Student: The target is a DUF6088 family protein from Burkholderiales: MATLPESIVLHAKSLPEGGVLSPKEFLHLGSRAAVDQALSRLTNEGKLLRVARGTCVTPVSSRFGTRAPAPEKVVNALAAQNGEVVTPHGANAANAVGLTRQVPIREAYLTSGRTRKLKLGRSEVMVKHAPH

The starting minibinder is: QYDVELKPDESILAEVKDGKLTYRKVPSENPYNIVTVEPVGENQWLIEVPPSAVKSKEERRRKIAKILRLILEEVQ

Modelled complex:
Amino acid sequence: MATLPESIVLHAKSLPEGGVLSPKEFLHLGSRAAVDQALSRLTNEGKLLRVARGTCVTPVSSRFGTRAPAPEKVVNALAAQNGEVVTPHGANAANAVGLTRQVPIREAYLTSGRTRKLKLGRSEVMVKHAPH
Amino acid sequence: QYDVELKPDESILAEVKDGKLTYRKVPSENPYNIVTVEPVGENQWLIEVPPSAVKSKEERRRKIAKILRLILEEVQ
């Protein structure tokens, strides 16, 4: 029988890169407090990454090691989860990264849903509400 | 062959150009408390090895050196 944290990890493994997890998805497995605690512990252990309030994603394995999911994939997953339409907005910065790097890297999207900000490593992703 | 000692709040920006790896120390802003290697441009990587993700200063140096070597080998 899987524990609550084990069940969360099992679900996380079933998601493609950028898939998001929120507490409401696990309320059939425990109280909101227990789910929040489990997510917090998994984040502290590095098994999940918190990208916004109430939103976690899984780390991605690459040939160079572990990284955060690509911002576009996270935005698309959030949009799909919430039934929102999103589109890139303006010049997403094509940052020239040299030995001196401007931080944070900013990317922008428009959404039919609410405005929110995500932090994905050094990337700051703004998802701004726009009327259809 | 890399002997890189970082302050707790430092990370590494690495680049491979013309088959040679260069790197420099930059401020750490990664919130995750795990080792990460993130591509941040063409042939450029940001390497985070937070002190909380390793058991010692020596392990931190060893892990940084291993990552730098891996990057160089993988892009050859």

Where do they meet?

Tutor: Binder Val37 pairs its backbone with the target's strand at Thr66, while binder Trp45 and the helix carrying Glu74 gather around the target's Arg63 and Phe64. The binder's Tyr32 loop lies by target Leu49 and Gly121, and its sheet reaches target Leu99 and Arg122. All structures and effects on binding here are computed, not measured.

Student: Each trial mutates the best binder so far, the template. Judge R24L+Y32H+E38D: does binding drop?

Tutor: Yes, it is predicted to drop. In the template, Arg24 hydrogen-bonds to the backbone of target Leu99, Tyr32 lies against target Leu49 and bonds to the Gly121 backbone, and Glu38 rests on target Arg67. The variant cannot be placed reliably, so its contacts are unknown.

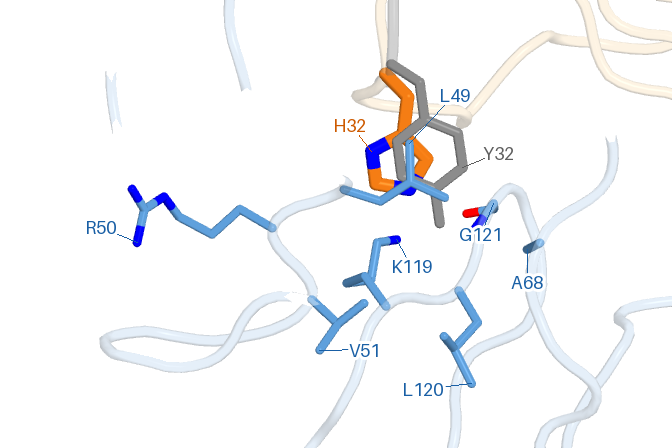
Y32H near target Leu49 and Gly121, with the old side chain gray, the new one orange and target residues blue. Throughout, dashed lines are the polar contacts of just the one model drawn; some don't hold up in repeat predictions, and the text doesn't count them.

Student: Is the interaction likely to be reinforced by Y32D+V40A?

Tutor: No, likely undermined severely, and the binder's placement is uncertain. Val40, on a strand, has no lasting contact to lose, so suspicion falls on trading the aromatic Tyr32 for a small, charged aspartate beside the target's hydrophobic Leu49.

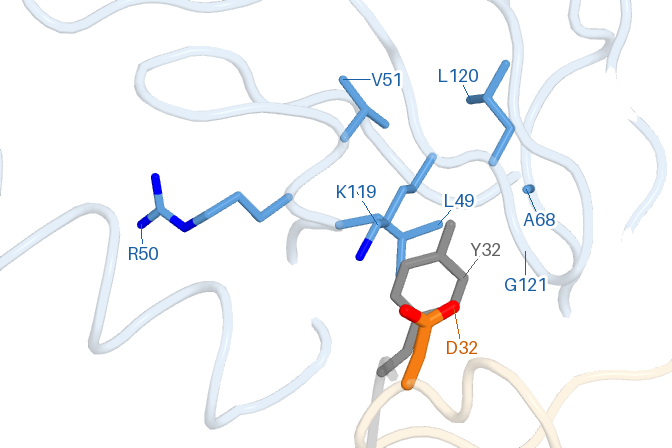
Y32D with target Leu49, Val51 and Gly121.

Student: With V26I+N30S, does the binder become less sticky?

Tutor: No, stickier by prediction, and this becomes the template. Ile26, on a strand, grazes target Val103 as well as the Arg122 that valine reached. Loop residue Ser30 brushes target Gly121, where asparagine made no regular contact, and Tyr32 gains target Leu120. These small additions may tighten the fit.

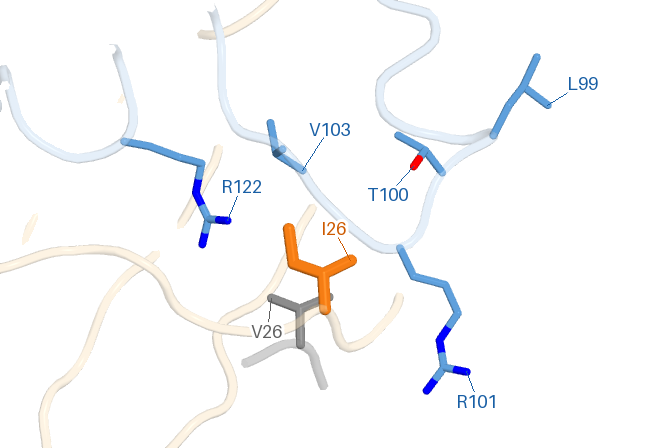
V26I with target Val103 and Arg122.

Student: Give a verdict on S30T+Y32N+I71F: tighter, looser or the same?

Tutor: Much looser, as modelled, with no dependable placement. Ser30 and the helix's Ile71 only skim the target, whereas Tyr32 covers target Leu49, Leu120 and Gly121. Asparagine probably cannot fill that space, though the bulkier Phe71 could also interfere.

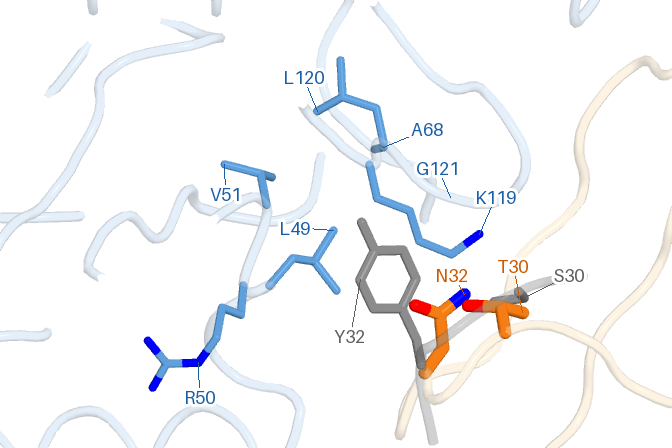
Y32N and S30T with target Leu49, Leu120 and Gly121.

Student: Would S28L+I67T+L70K bind better or worse than the template?

Tutor: Better, by prediction, so all three are kept. The contacts hardly explain it. Leu28 loses serine's faint touch on target Arg122, binder position 67 stays off the interface, and Lys70 trades leucine's contact with target Phe64 for a brush with Arg63. Binder Val37 gains target Gly65, while Thr36 leaves target Thr66.

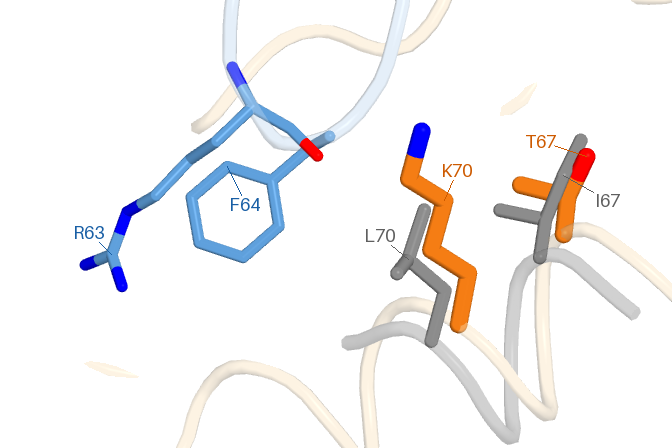
L70K and I67T with target Arg63 and Phe64.

Student: Would E15R+R24M+E74D hurt the binder's grip?

Tutor: Yes, it is expected to weaken greatly. Arg15 loses glutamate's contact with target Leu99, and Met24 keeps only Thr100 from arginine's target contacts. Asp74 still meets target Phe64 but loses the salt bridge and backbone hydrogen bond to Arg63, perhaps because it is shorter than glutamate.

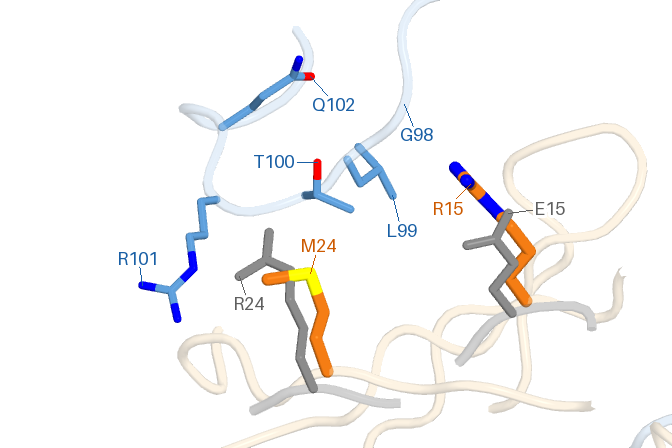
R24M and E15R with target Leu99, Thr100 and Arg101.

Student: Judge K70E+E74A: does binding drop?

Tutor: Yes, predicted binding falls. Ala74 stays against target Phe64 but loses both links to Arg63. Glu70 merely grazes Phe64, so moving the negative charge a turn along the helix does not restore the salt bridge. Binder Val75 also leaves Phe64.

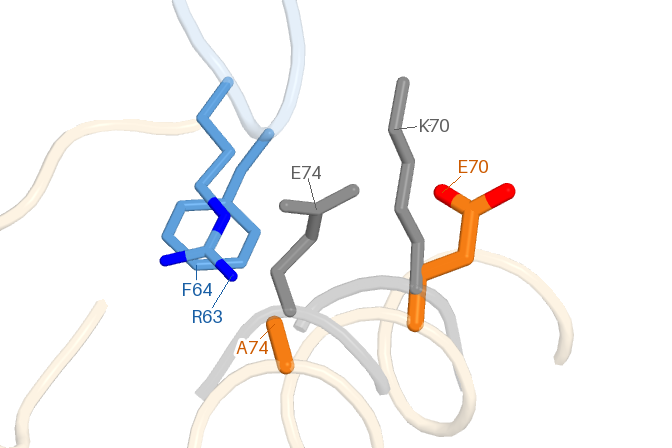
E74A and K70E with target Arg63 and Phe64.

Student: Is the interaction likely to be reinforced by R24K+V40M?

Tutor: No, likely left as is, and the template stays. Lys24 gives up arginine's contacts with target Leu99, Thr100 and Arg101, while Met40 reaches Arg101, where valine only skimmed target Val97. Either methionine compensates or those Arg24 contacts matter little.

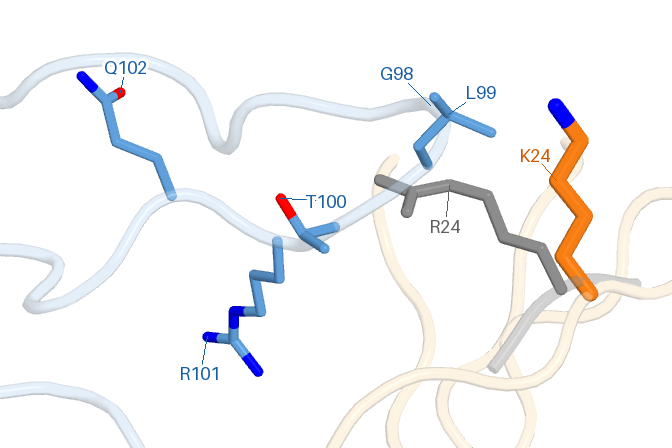
R24K with target Leu99, Thr100 and Arg101.

Student: With Y32H+E74M, does the binder become less sticky?

Tutor: Yes, far less, by prediction. His32 keeps the contact with target Leu49 and the hydrogen bond to Gly121, but no longer sits snugly against that glycine. Met74 lies along target Arg63 and Phe64 without a charge to pair with the arginine. Either loss could contribute.

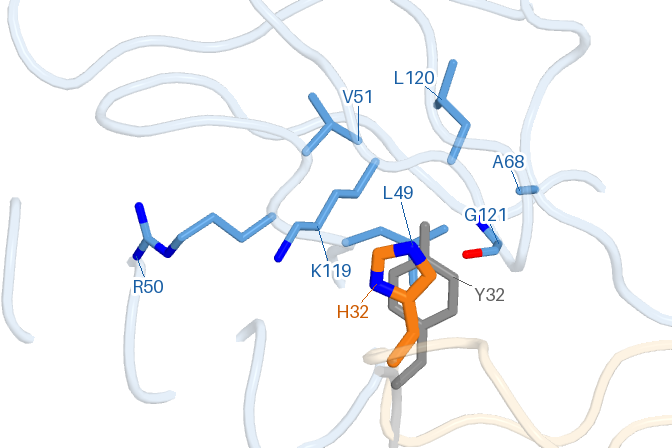
Y32H with target Leu49 and Gly121.

Student: What is the verdict on L13Y+E48G+E74F?

Tutor: Much looser, as computed, and the complex is too uncertain to read. The mutations remove Glu48's salt bridge to target Arg122 and Glu74's to target Arg63, and enlarge Leu13 beside target Leu99. Glycine might also destabilize the strand it sits in.

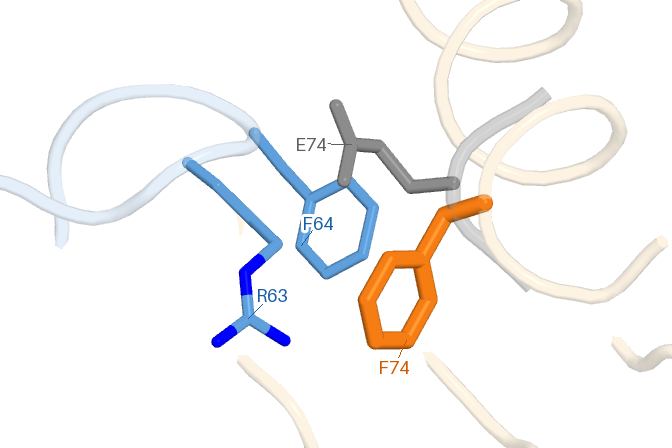
E74F with target Arg63 and Phe64.

Student: Would Y23S+I71L bind better or worse than the template?

Tutor: Neither; the prediction is about the same, so it is not adopted. Strand position 23 is off the interface with either residue. Leu71 meets target Phe64 more fully than isoleucine does, with no evident benefit.

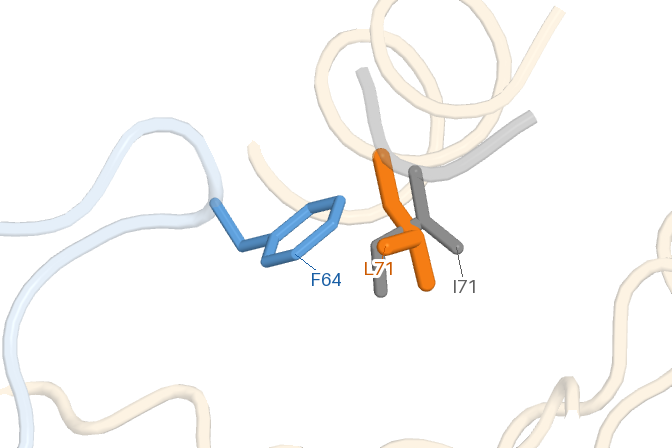
I71L with target Phe64.

Student: Would R24E+L46P+K70E hurt the grip?

Tutor: Yes, the predicted loss is large. Glu24 forms a salt bridge with target Arg101 but abandons Leu99 and Thr100, and Glu70 shifts from target Arg63 to graze Phe64. Pro46 meets target Arg122 as leucine does, but proline lacks a backbone NH and may distort its strand.

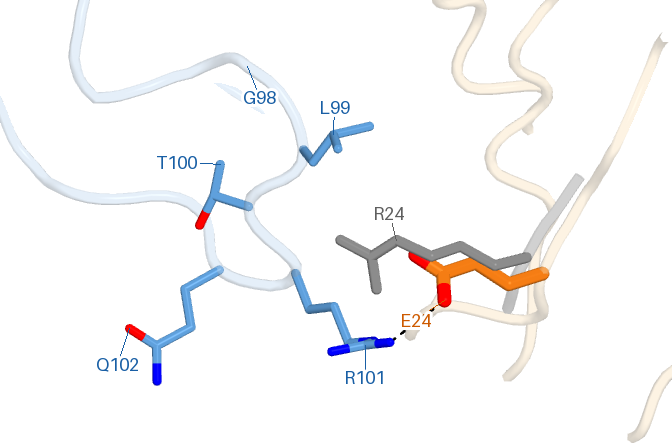
R24E with target Leu99, Thr100 and Arg101.

Student: Judge P31L+Y32T+I34R: does binding drop?

Tutor: Yes, steeply by prediction, and no trustworthy arrangement emerges. In the template's loop, Pro31 meets target Gly121, Tyr32 covers Leu49, and Ile34 nestles among target Gly46, Leu49 and Pro59. Losing the rings and putting a charge on that largely nonpolar patch plausibly spoils the fit.

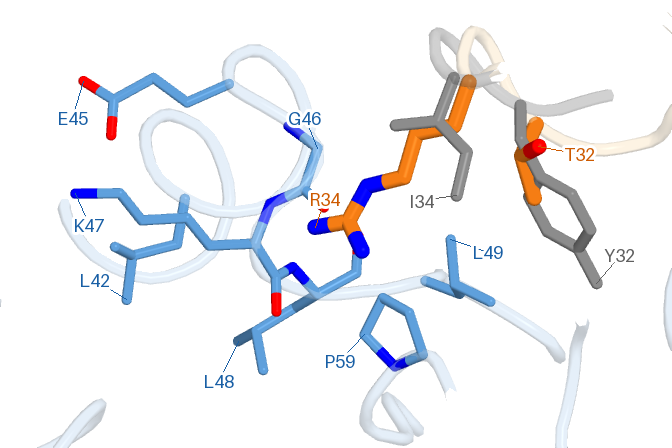
Y32T and I34R laid onto the earlier design's pose, with target Gly46, Leu49 and Pro59.

Student: Is the interaction likely to be reinforced by E48S+K70L?

Tutor: No, likely unchanged, so the template stands. Ser48 loses glutamate's salt bridge to target Arg122, while binder Leu28 settles against Arg122 and Val103. Leu70 skims target Phe64 as well as the Arg63 that lysine brushed. That salt bridge looks dispensable.

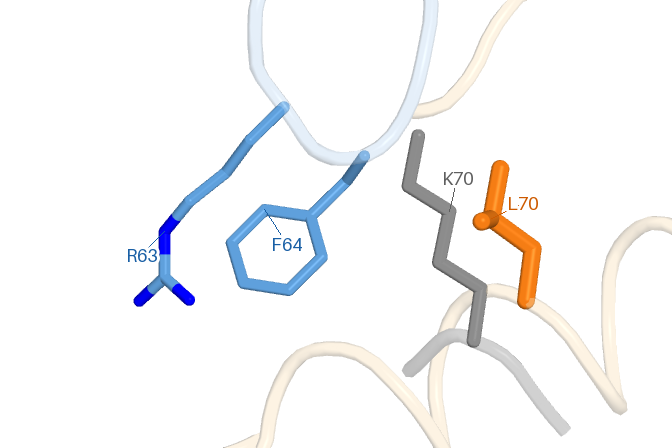
K70L with target Arg63 and Phe64.

Student: With S11E+N33L, does the binder become less sticky?

Tutor: Yes, it is predicted to be less sticky. Glu11, on a strand, turns serine's light touch on target Arg122 into a salt bridge, but Glu48 loses its own, so the arginine may simply swap partners. Leu33 rests on target Thr43, which asparagine only brushed, while nearby Pro31 leaves target Gly121.

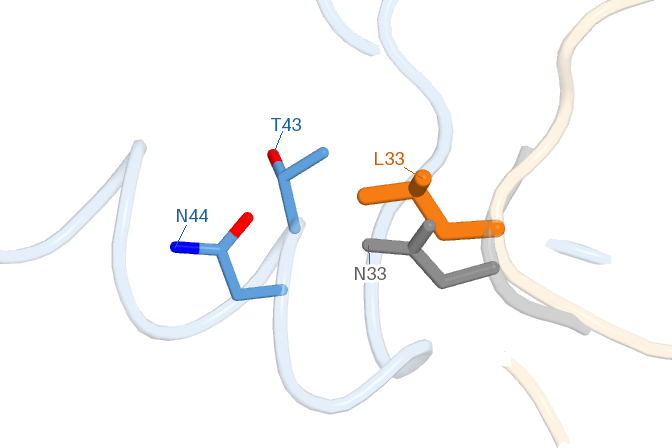
N33L with target Thr43 and Asn44.

Student: And N33A+E74M: tighter, looser or the same?

Tutor: Far looser in the prediction. Ala33, like asparagine, makes only glancing contacts, and Pro31 again leaves target Gly121. Met74 once more lies against target Arg63 without the salt bridge or backbone hydrogen bond. With Tyr32 intact this time, the case for Glu74 grows.

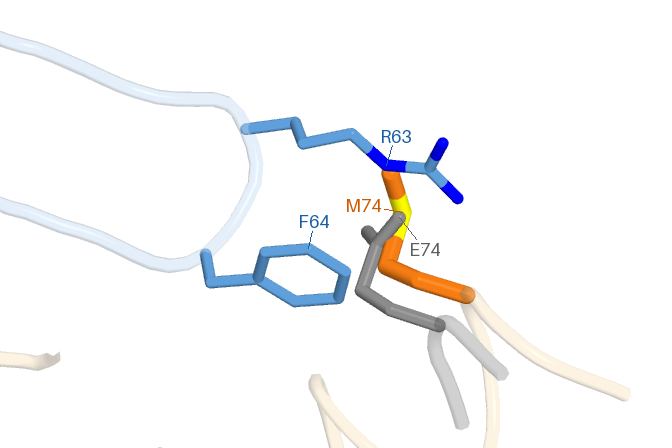
E74M with target Arg63 and Phe64.

Student: Would R24V+Y32M bind better or worse than the template?

Tutor: Much worse, as modelled. Val24 keeps only a nonpolar contact with target Leu99. Met32 spreads over target Leu49, Ala68, Leu120 and Gly121 but loses the hydrogen bond. A flexible chain may be a poor substitute for tyrosine's flat ring, though the Arg24 mutation clouds that reading.

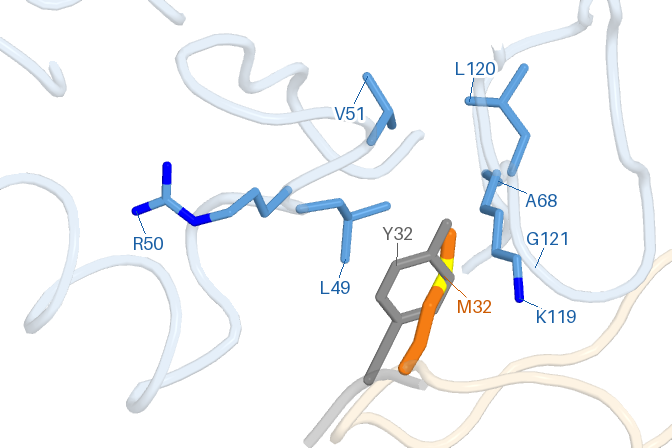
Y32M with target Leu49, Ala68, Leu120 and Gly121.

Student: Would E29P+E48S hurt the grip?

Tutor: No, it is expected to improve, and this becomes the template. Both glutamates give up salt bridges to target Arg122, which now hydrogen-bonds to Ser48 and the Pro29 backbone, lies against binder Pro31 and pairs with Glu38. Tyr32 loses its bond to target Gly121. Since E48S with K70L changed little, proline may help by stiffening the loop, alone or together with serine.

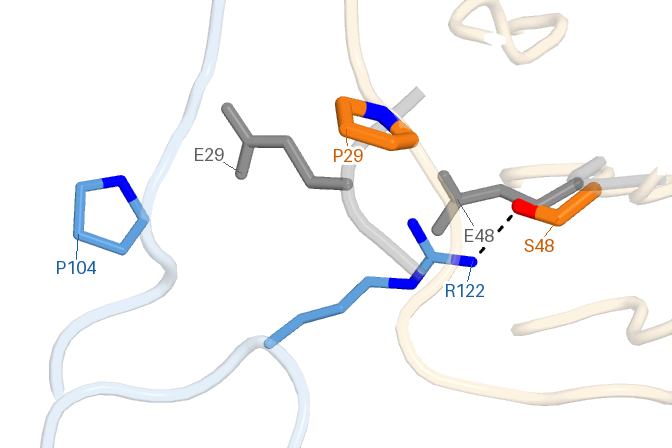
E29P and E48S with target Pro104 and Arg122.

Student: Judge L13A+V35P+T67I: does binding drop?

Tutor: Yes, the prediction is weaker. Ala13 hardly reaches target Leu99, which leucine contacts well. Pro35 skims target Thr66 as valine does, and Ile67 remains off the interface. Binder Pro29, Pro31 and Ser48 all lose their hold on target Arg122, suggesting that arrangement is easily disturbed.

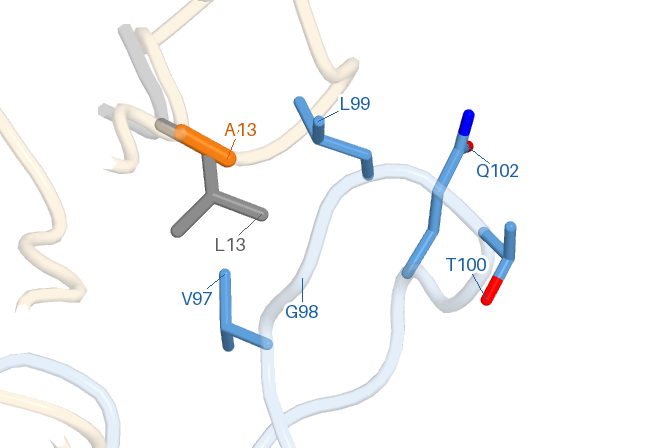
L13A with target Val97, Leu99 and Thr100.

Student: Which design comes out best overall?

Tutor: The one carrying V26I+S28L+E29P+N30S+E48S+I67T+L70K. Its predicted binding is far better than the start's, and its interface is modelled with confidence: QYDVELKPDESILAEVKDGKLTYRKIPLPSPYNIVTVEPVGENQWLISVPPSAVKSKEERRRKIAKTLRKILEEVQ

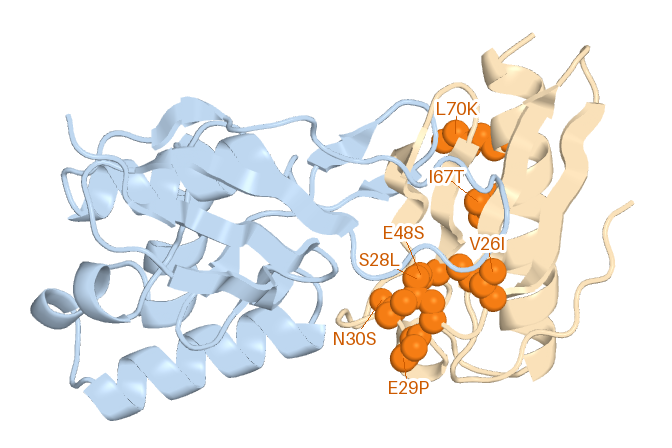
The final complex, with the target pale blue, the binder pale orange and side chains that differ from the start as orange spheres.

Student: So what does this target want from a binder?

Tutor: The predictions favor Tyr32 over the target's Leu49, Val51 and Ala68, with nonpolar Ile34 alongside, and Glu74, whose charge and length suit target Arg63. Every variant replacing Tyr32 or Glu74 fares worse, though always with other mutations present. Between them, binder Val37 pairs with the target's strand and joins Trp45 and Val75 in giving target Phe64 hydrophobic cover.

Around target Arg122, the favored design offers nonpolar Leu28, Pro31 and Leu46, hydrogen bonds from Ser48 and the Pro29 backbone, and a salt bridge from Glu38. Leu13 suits target Leu99, while binder positions 23 and 71 tolerate the swaps tried.

The predictions argue against replacing Tyr32 with smaller or flexible residues and against shortening or neutralizing Glu74. More tentatively, they discourage proline at binder position 46, arginine at 34, and adding acids merely because a target arginine is nearby.